A tryptophan on a surface loop stands out at this site, its broad indole ring able both to pack against a partner and to donate a hydrogen bond. It belongs to a C40 family peptidase, shown here possibly as one domain of a larger protein, and the binder is a 69-residue miniprotein.

The target sequence is: MASAIINTAKSYLNVPYVWGGTSVQGFDCSGFIQYVYGKHGVTLPRVTSDQYNAGTAISKSSLKPGDLVFFETYKPGASHVGIYLGNNQFIHASSGAGKVIISNLTSTYYTEHYIGSRRVLK

The starting binder is: EEKRRKLTEEEYKEVMKMLEKLKERGNIKGYKRMKRVLKENPYLTIDQFKEMYNELIAIYEEELEEENQ

A model of the two together, with the target as the first chain:
């Protein structure tokens, strides 16, 4: 299942970022997660902070492709989310890039702002 | 009222400070993008601009790290 979710997520590379977006016409960060996992029968909450309570907590060292990675950015608590791809990469809808992109979990910014991970697949 | 609200004067000053910080840090692409979004999207909230600002920092820092490898 993880590979299928990742292939779906990658098929949406460059889809525009839209605040409040939950469709292929545009996603925000948590809307992207909800849509991708929803296509595979995994129902997740709409809001990033609620997604941070879904599934099982996973340590950074135990990350597997398909796990969710969470960051504290513009407000306290989990405010940004992506899908771990393996090899220290994650895919996410970025308001900065204006679209869905792949970023490095080991960059200075994401290292400093990382707050946890969740495994929502069995 | 059903209409979305423009930024207050104080919120607008906060956005302008974020733009200045992007420019001061050499993040010209991020500066230009956020400036365009502000012009084209007069009803985004201050939190939405803060969200974009943080992601612009993240992207720029990654680009700098790749150039220094």
């Amino acid at each position: 299942m993880a590979s299928a979710i990742i292939n779906t997520a990658k098929s949406y590379l460059n889809v525009p970022y839209v605040w409040g977006g939950t469709s292929v016409q545009g996603f925000d960060c948590s809307g992207f997660i909800q849509y991708v996992y929803g296509k595979h029968g995994v129902t997740l909450p709409r809001v990033t902070s609620d997604q941070y309570n879904a599934g099982t907590a996973i340590s950074k060292s135990s990350l597997k492709p398909g796990d969710l990675v969470f960051f504290e950015t513009y407000k306290p608590g989990a405010s940004h989310v992506g899908i771990y791809l393996g090899n220290n990469q994650f895919i996410h809808a970025s308001s900065g890039a204006g679209k869905v992109i792949i970023s490095n979990l080991t960059s200075t910014y994401y290292t400093e702002h990382y707050i946890g991970s969740r495994r929502v697949l069995k | 009222e059903e209409k979305r609200r423009k930024l207050t004067e104080e919120e607008y000053k906060e956005v302008m400070k974020m733009l200045e910080k992007l420019k001061e840090r050499g993040n010209i692409k991020g500066y230009k993008r956020m400036k365009r979004v502000l012009k084209e999207n007069p009803y985004l909230t201050i939190d939405q601009f803060k969200e974009m600002y943080n992601e612009l920092i993240a992207i720029y820092e990654e680009e700098l790290e790749e150039e220094n490898q």

Every structure and effect described here comes from a computer model, and none has been confirmed by experiment.

The tryptophan is the target's W19, with Y17 and Y74 nearby. The binder's third helix runs past these, along the target's S94 to A97 segment, and on to the helix bearing T108, Y109 and Y110. Each variant is compared with the template, the best design so far. Mutations always belong to the binder.

What happens with V37W, which replaces a second-helix valine resting on the target's W19? The calculation strongly disfavors it, and no reliable complex emerges. A second indole is probably too bulky for the space the valine fills.

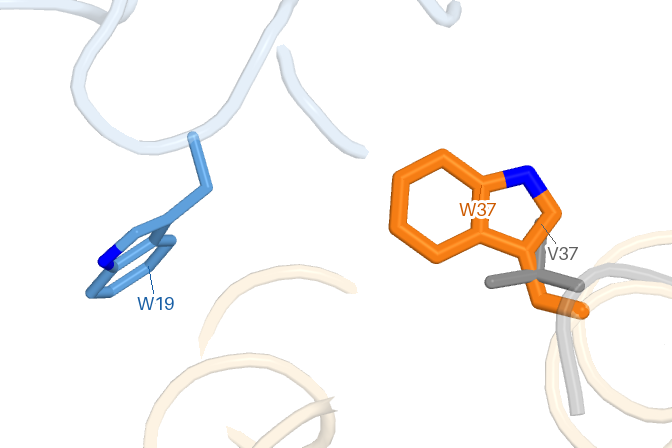
V37W beside the target's W19, with the old side chain gray, the new one orange and target residues blue. Dashes in these pictures mark polar contacts in a single prediction; a bond that most other predictions lack is treated as absent in the text.

How do K50L, E51Q, M52I and E66R fare together? Binder E51 hydrogen-bonds to the target's Y17 and W19, M52 lies against W19 and S95, and K50 and E66 only graze the target. The variant is predicted to bind worse. The new residues keep those contacts, but binder E55 shifts from the target's H80 and Y110 toward S95. Losing the charge at 51 or putting a branched residue at 52 might be responsible, though neither is isolated.

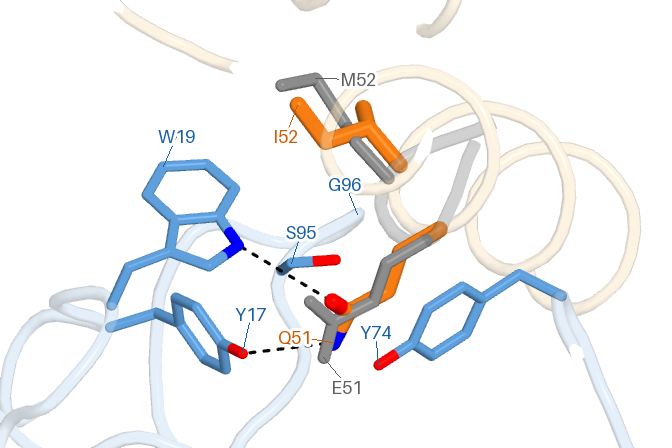
E51Q and M52I with the target's Y17, W19, Y74, S95 and G96.

What about R33Y, E55Y, L56V and E65M? Binder R33 hydrogen-bonds to the target backbone at S95 and G96, E55 to S94 and Y110, and E65 to T108, while L56 rests on G96. This set is predicted to weaken binding greatly, leaving no dependable pose. Several polar links are disturbed at once, so the blame cannot be assigned.

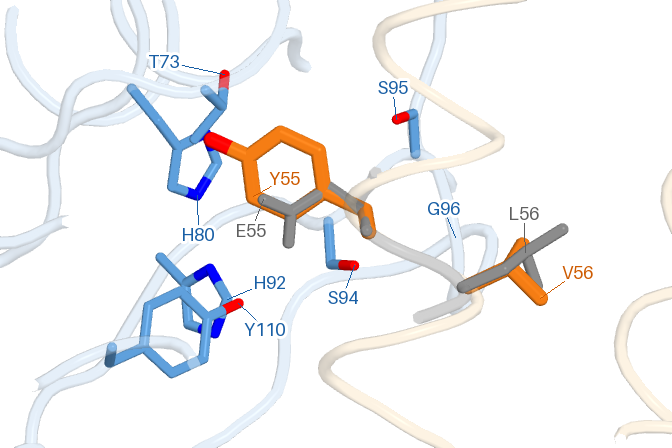
E55Y and L56V, laid onto the template's pose, near the target's H80, S94, S95, G96 and Y110.

What follows from K6P, I46L, Q48K and N54Y? Binder K6 and I46 have no steady target contact, Q48 leans on the target's W19, and N54 touches T73 and Y74 and hydrogen-bonds to Y109. Predicted binding is far worse. The model cannot place this binder with confidence, so there are no contacts to explain why.

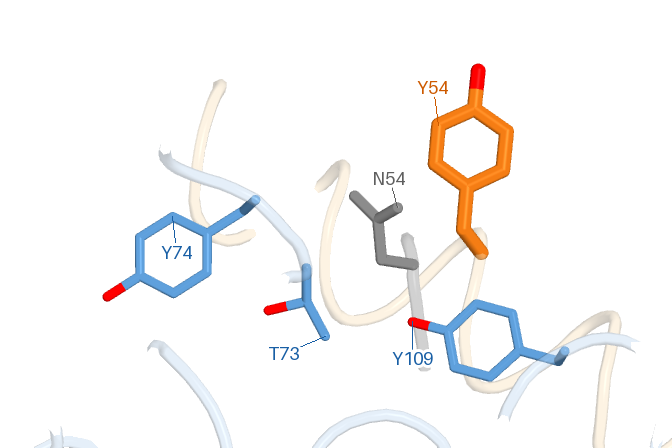
N54Y with the target's T73, Y74 and Y109.

Where do Q48M, E51D, E62L and E65M lead? Binder Q48 and E51 meet the target's W19, while E62 and E65 hydrogen-bond to N104 and T108. The combination is heavily disfavored by the calculation and has no trustworthy pose. Shortening one glutamate and making two others nonpolar may loosen both ends of the helix.

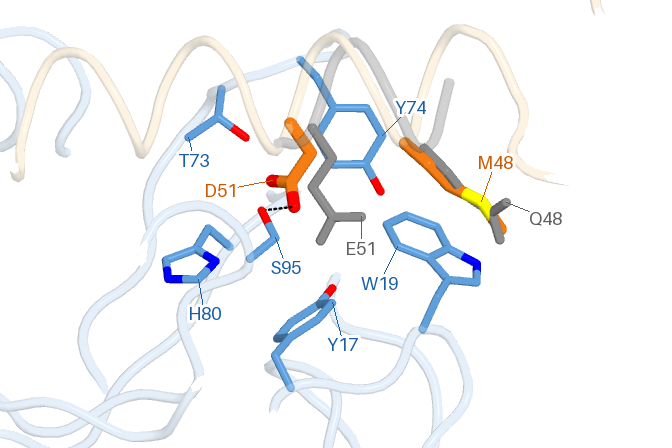
E51D and Q48M with the target's Y17, W19, Y74 and S95.

What does R33D do, replacing the arginine that bonds to the target backbone at S95 and G96? This single mutation is predicted to weaken binding sharply, and the model settles on no convincing complex. Arginine probably serves as a long donor to backbone carbonyls, which a short, negative aspartate would repel.

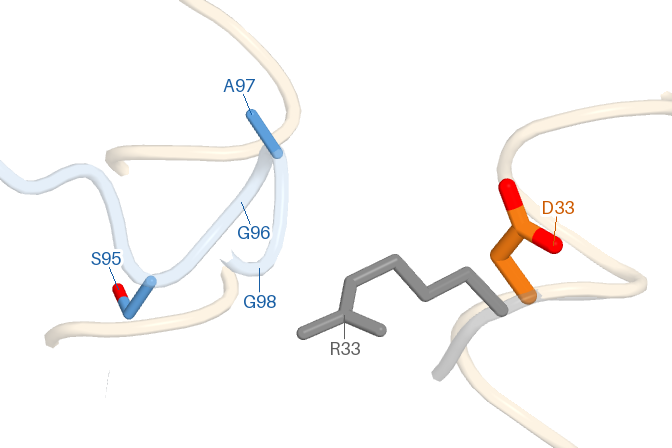
R33D, laid onto the template's pose, beside the target's S95, G96, A97 and G98.

And E55D, which shortens the glutamate touching the target's H80 and bonding to S94 and Y110? It is predicted to strengthen binding and becomes the template. Binder D55 gives up those partners and hydrogen-bonds to both the side chain and backbone of the target's S95, while binder R33 lets go of that serine. The shorter acid may fit this loop with less strain and less flexibility to lose.

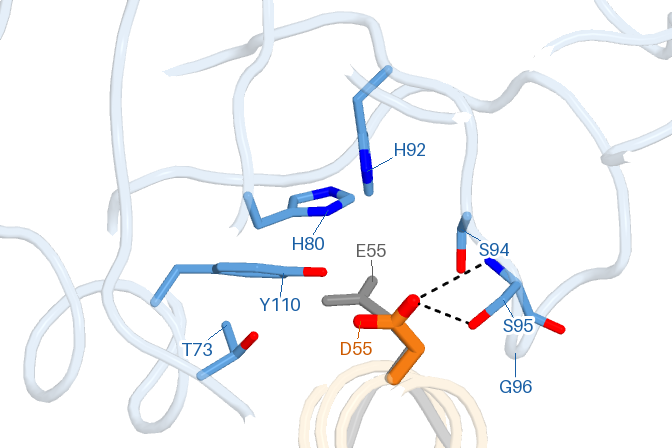
E55D with the target's H80, S94, S95, G96 and Y110.

How does the new template respond to V37G, D47V, E51V and E65F? Binder V37 and E51 engage the target's W19, E51 also bonds to Y17, D47 rests on Y74, and E65 holds T108. The variant is predicted to bind far worse. Both new valines touch W19 and Y74, but the hydrogen bonds from position 51 vanish, G37 and F65 make no lasting contact, and binder L44 and M52 leave W19. The added nonpolar surface apparently cannot replace what is lost.

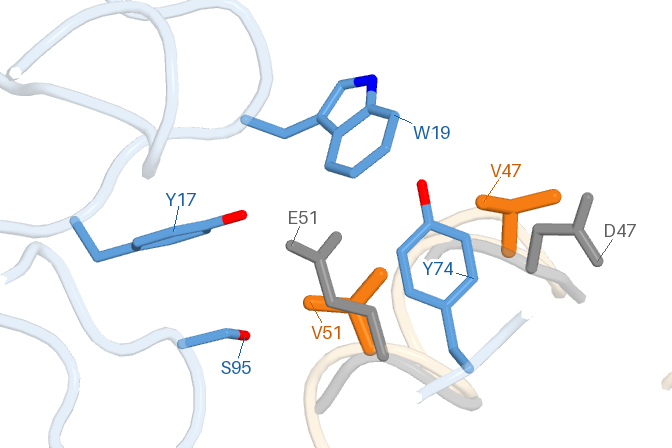
E51V and D47V with the target's Y17, W19, Y74 and S95.

What comes of R33A, L44Q, K50Q and D55N? Binder R33 and D55 bond to the target's G96 and S95 respectively, L44 sits on W19, and K50 brushes Y74. The calculation strongly disfavors the set and finds no secure pose. Removing the arginine is a plausible cause, given R33D, but the other mutations could contribute.

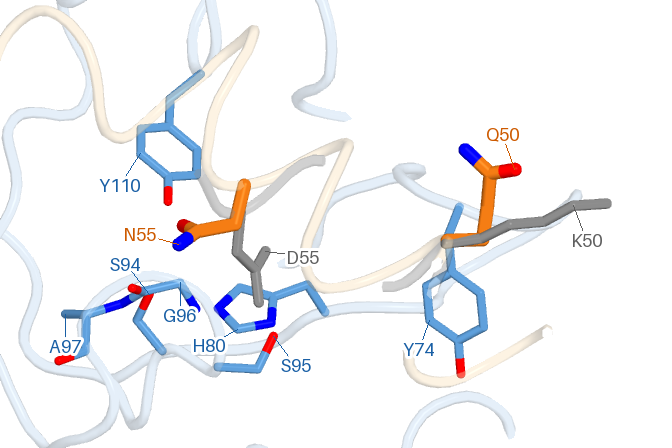
D55N and K50Q, laid onto the template's pose, near the target's Y74, S94, S95 and G96.

What does N54Y do alone, where asparagine touches the target's T73 and Y74 and bonds to Y109? Predicted binding is essentially unchanged, so the template stays. The tyrosine keeps the same neighbors and bonds to Y109 through its own backbone, while binder I59 and E62 lose some packing. There seems to be room for a ring here, which suggests that N54Y alone does not account for the earlier loss that included it.

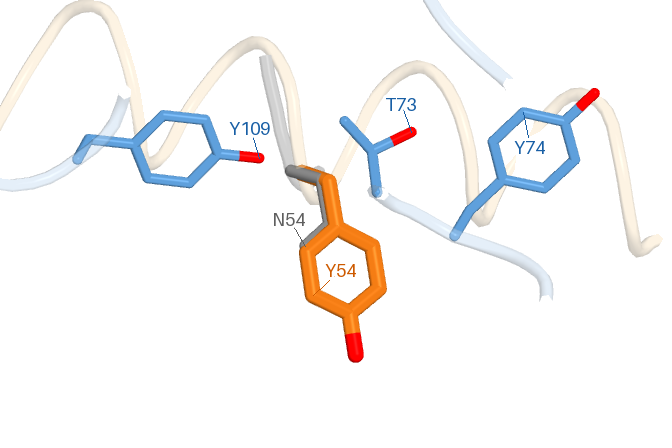
N54Y on its own, beside the target's T73, Y74 and Y109.

What about E51L, at the glutamate bonded to the target's Y17 and W19? Binding is predicted to weaken greatly. Leucine lies against W19, Y74 and S95 but cannot accept hydrogen bonds from the tyrosine hydroxyl or the indole NH. Although this patch is aromatic, it appears to need a polar partner.

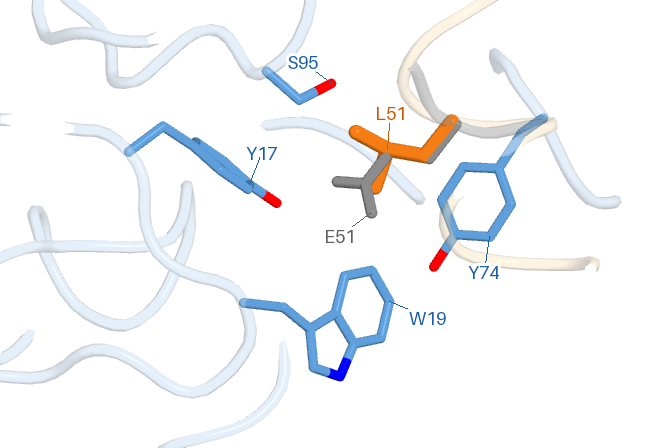
E51L with the target's Y17, W19, Y74 and S95.

How do R33T, Q48F, E51V and D55Y turn out? Binder Q48 rests on the target's W19, and the others bond to G96, to Y17 and W19, and to S95, respectively. The variant is predicted to bind much worse and cannot be placed reliably. That agrees with the single mutations at 33 and 51, without singling out either.

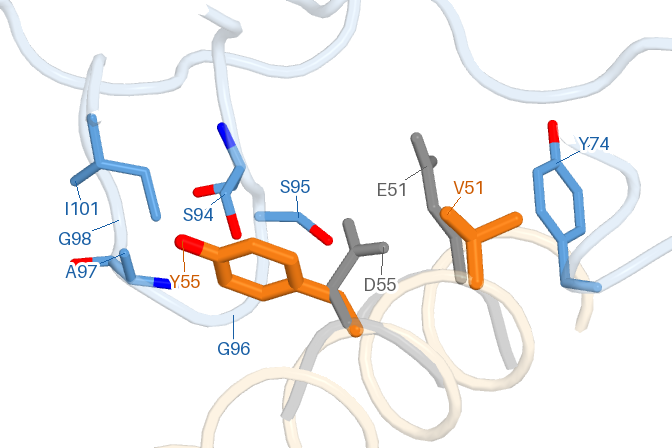
D55Y and E51V, laid onto the template's pose, near the target's Y74, S94, S95 and G96.

What happens with M52L, N54Y, I59L and E61V? Binder M52 meets the target's W19 and S95, N54 meets T73, Y74 and Y109, I59 covers G96, A97 and I101, and E61 skims Y109. The calculation favors this variant, and all four mutations enter the template. Binder V61 now packs against Y109, Y54 sits as it did alone, and R33 regains its bond to S95, although L52 leaves W19 and L59 leaves I101. A nonpolar neighbor for Y109 and two helix-friendly leucines may help, but the credit belongs to the set.

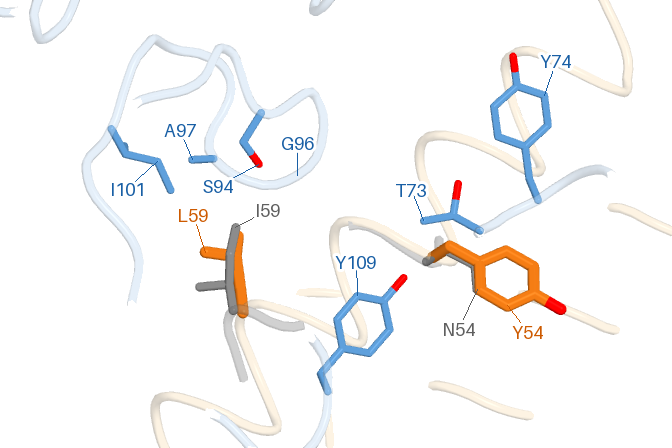
N54Y and I59L with the target's T73, Y74, G96, A97, I101 and Y109.

What of Y54W, enlarging the ring that lies on the target's T73 and Y74? The calculation shows no real preference, and tyrosine stays. The tryptophan additionally packs against the target's Y109 and H113, so more contact does not necessarily improve the prediction.

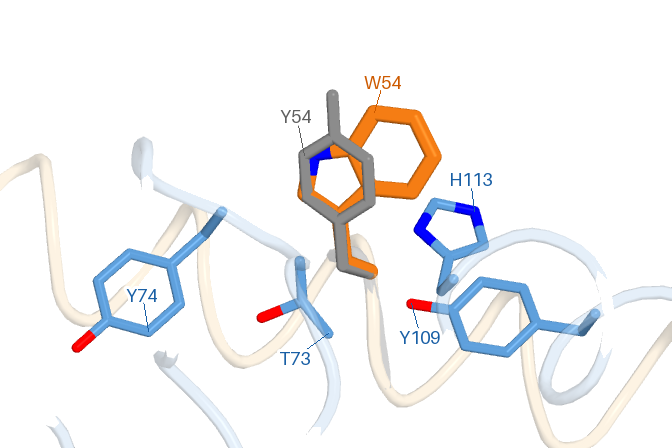
Y54W with the target's T73, Y74, Y109 and H113.

Does K3P matter, in a binder loop with no steady target contact? It is predicted to leave binding about the same and is not kept. The proline also stays clear of the target, which probably explains the indifference.

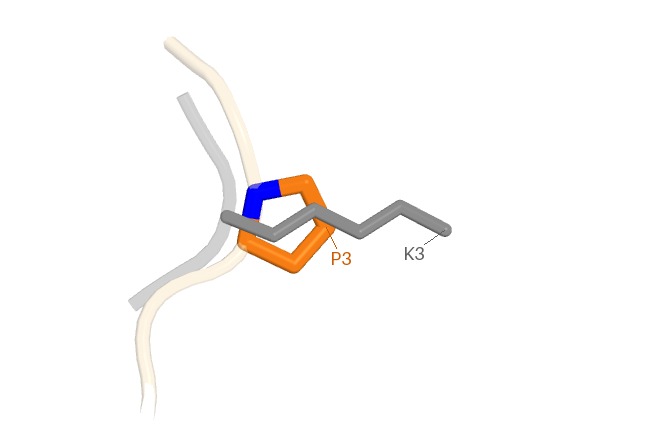
K3P, with no target residue close enough to be drawn.

What does L52E do to the leucine resting on the target's S95? The predicted result is much weaker binding. The glutamate still touches S95 and bonds to it through its own backbone, but binder V37 loses its packing on W19 and E51 its hydrogen bond to that ring. Another negative charge beside binder E51 and D55, in a spot that accepts methionine or leucine, likely unsettles the region.

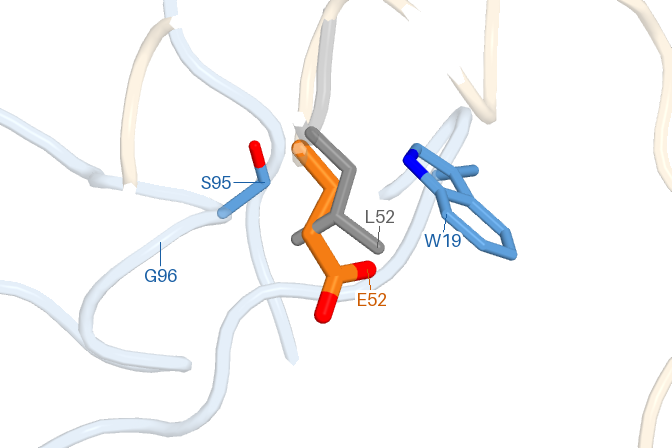
L52E with the target's W19, S95 and G96.

And E65D, shortening the glutamate bonded to the side chain and backbone of the target's T108? Predicted binding hardly moves, and the template is retained. Aspartate keeps those bonds, and binder V61 now touches T108 too. Either acid seems able to reach this threonine.

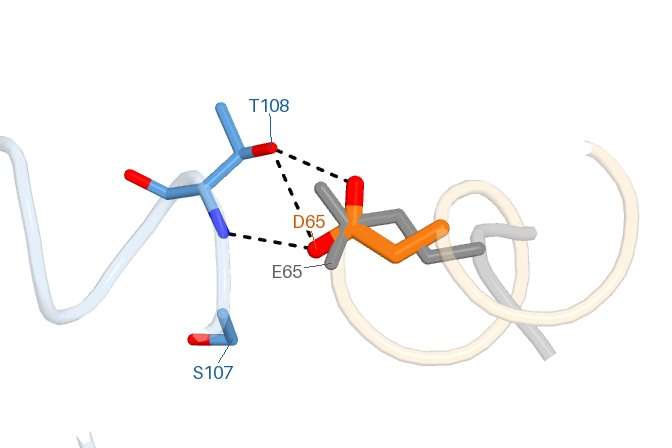
E65D with the target's S107 and T108.

The best design overall carries E55D together with M52L, N54Y, I59L and E61V. It is predicted to bind better than the starting binder, with a confidently modelled interface.

Its sequence is: EEKRRKLTEEEYKEVMKMLEKLKERGNIKGYKRMKRVLKENPYLTIDQFKELYYDLIALYVEELEEENQ

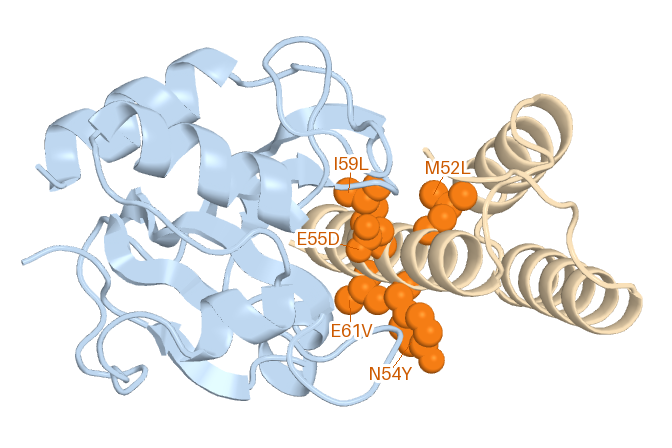
The whole final complex, with the target pale blue, the binder pale orange and side chains that differ from the start as orange spheres.

What, then, does this target want? The predictions favor a binder with glutamate at 51 to bond to the target's Y17 and W19, arginine at 33 for the backbone of S95 and G96, and aspartate at 55 for S95. Around these, they favor a compact nonpolar residue at 37 against W19 and a nonpolar one at 52 against S95. Leucine at 59 and valine at 61 are supported only as part of a group.

Farther along the binder helix, E62 holds the target's N104, though it is never varied alone, and either acid at 65 serves T108. Position 54 accepts an amide or an aromatic ring. The choices to avoid, by these calculations, are a bulky ring at 37, a negative charge at 33 or 52, and a nonpolar side chain at 51.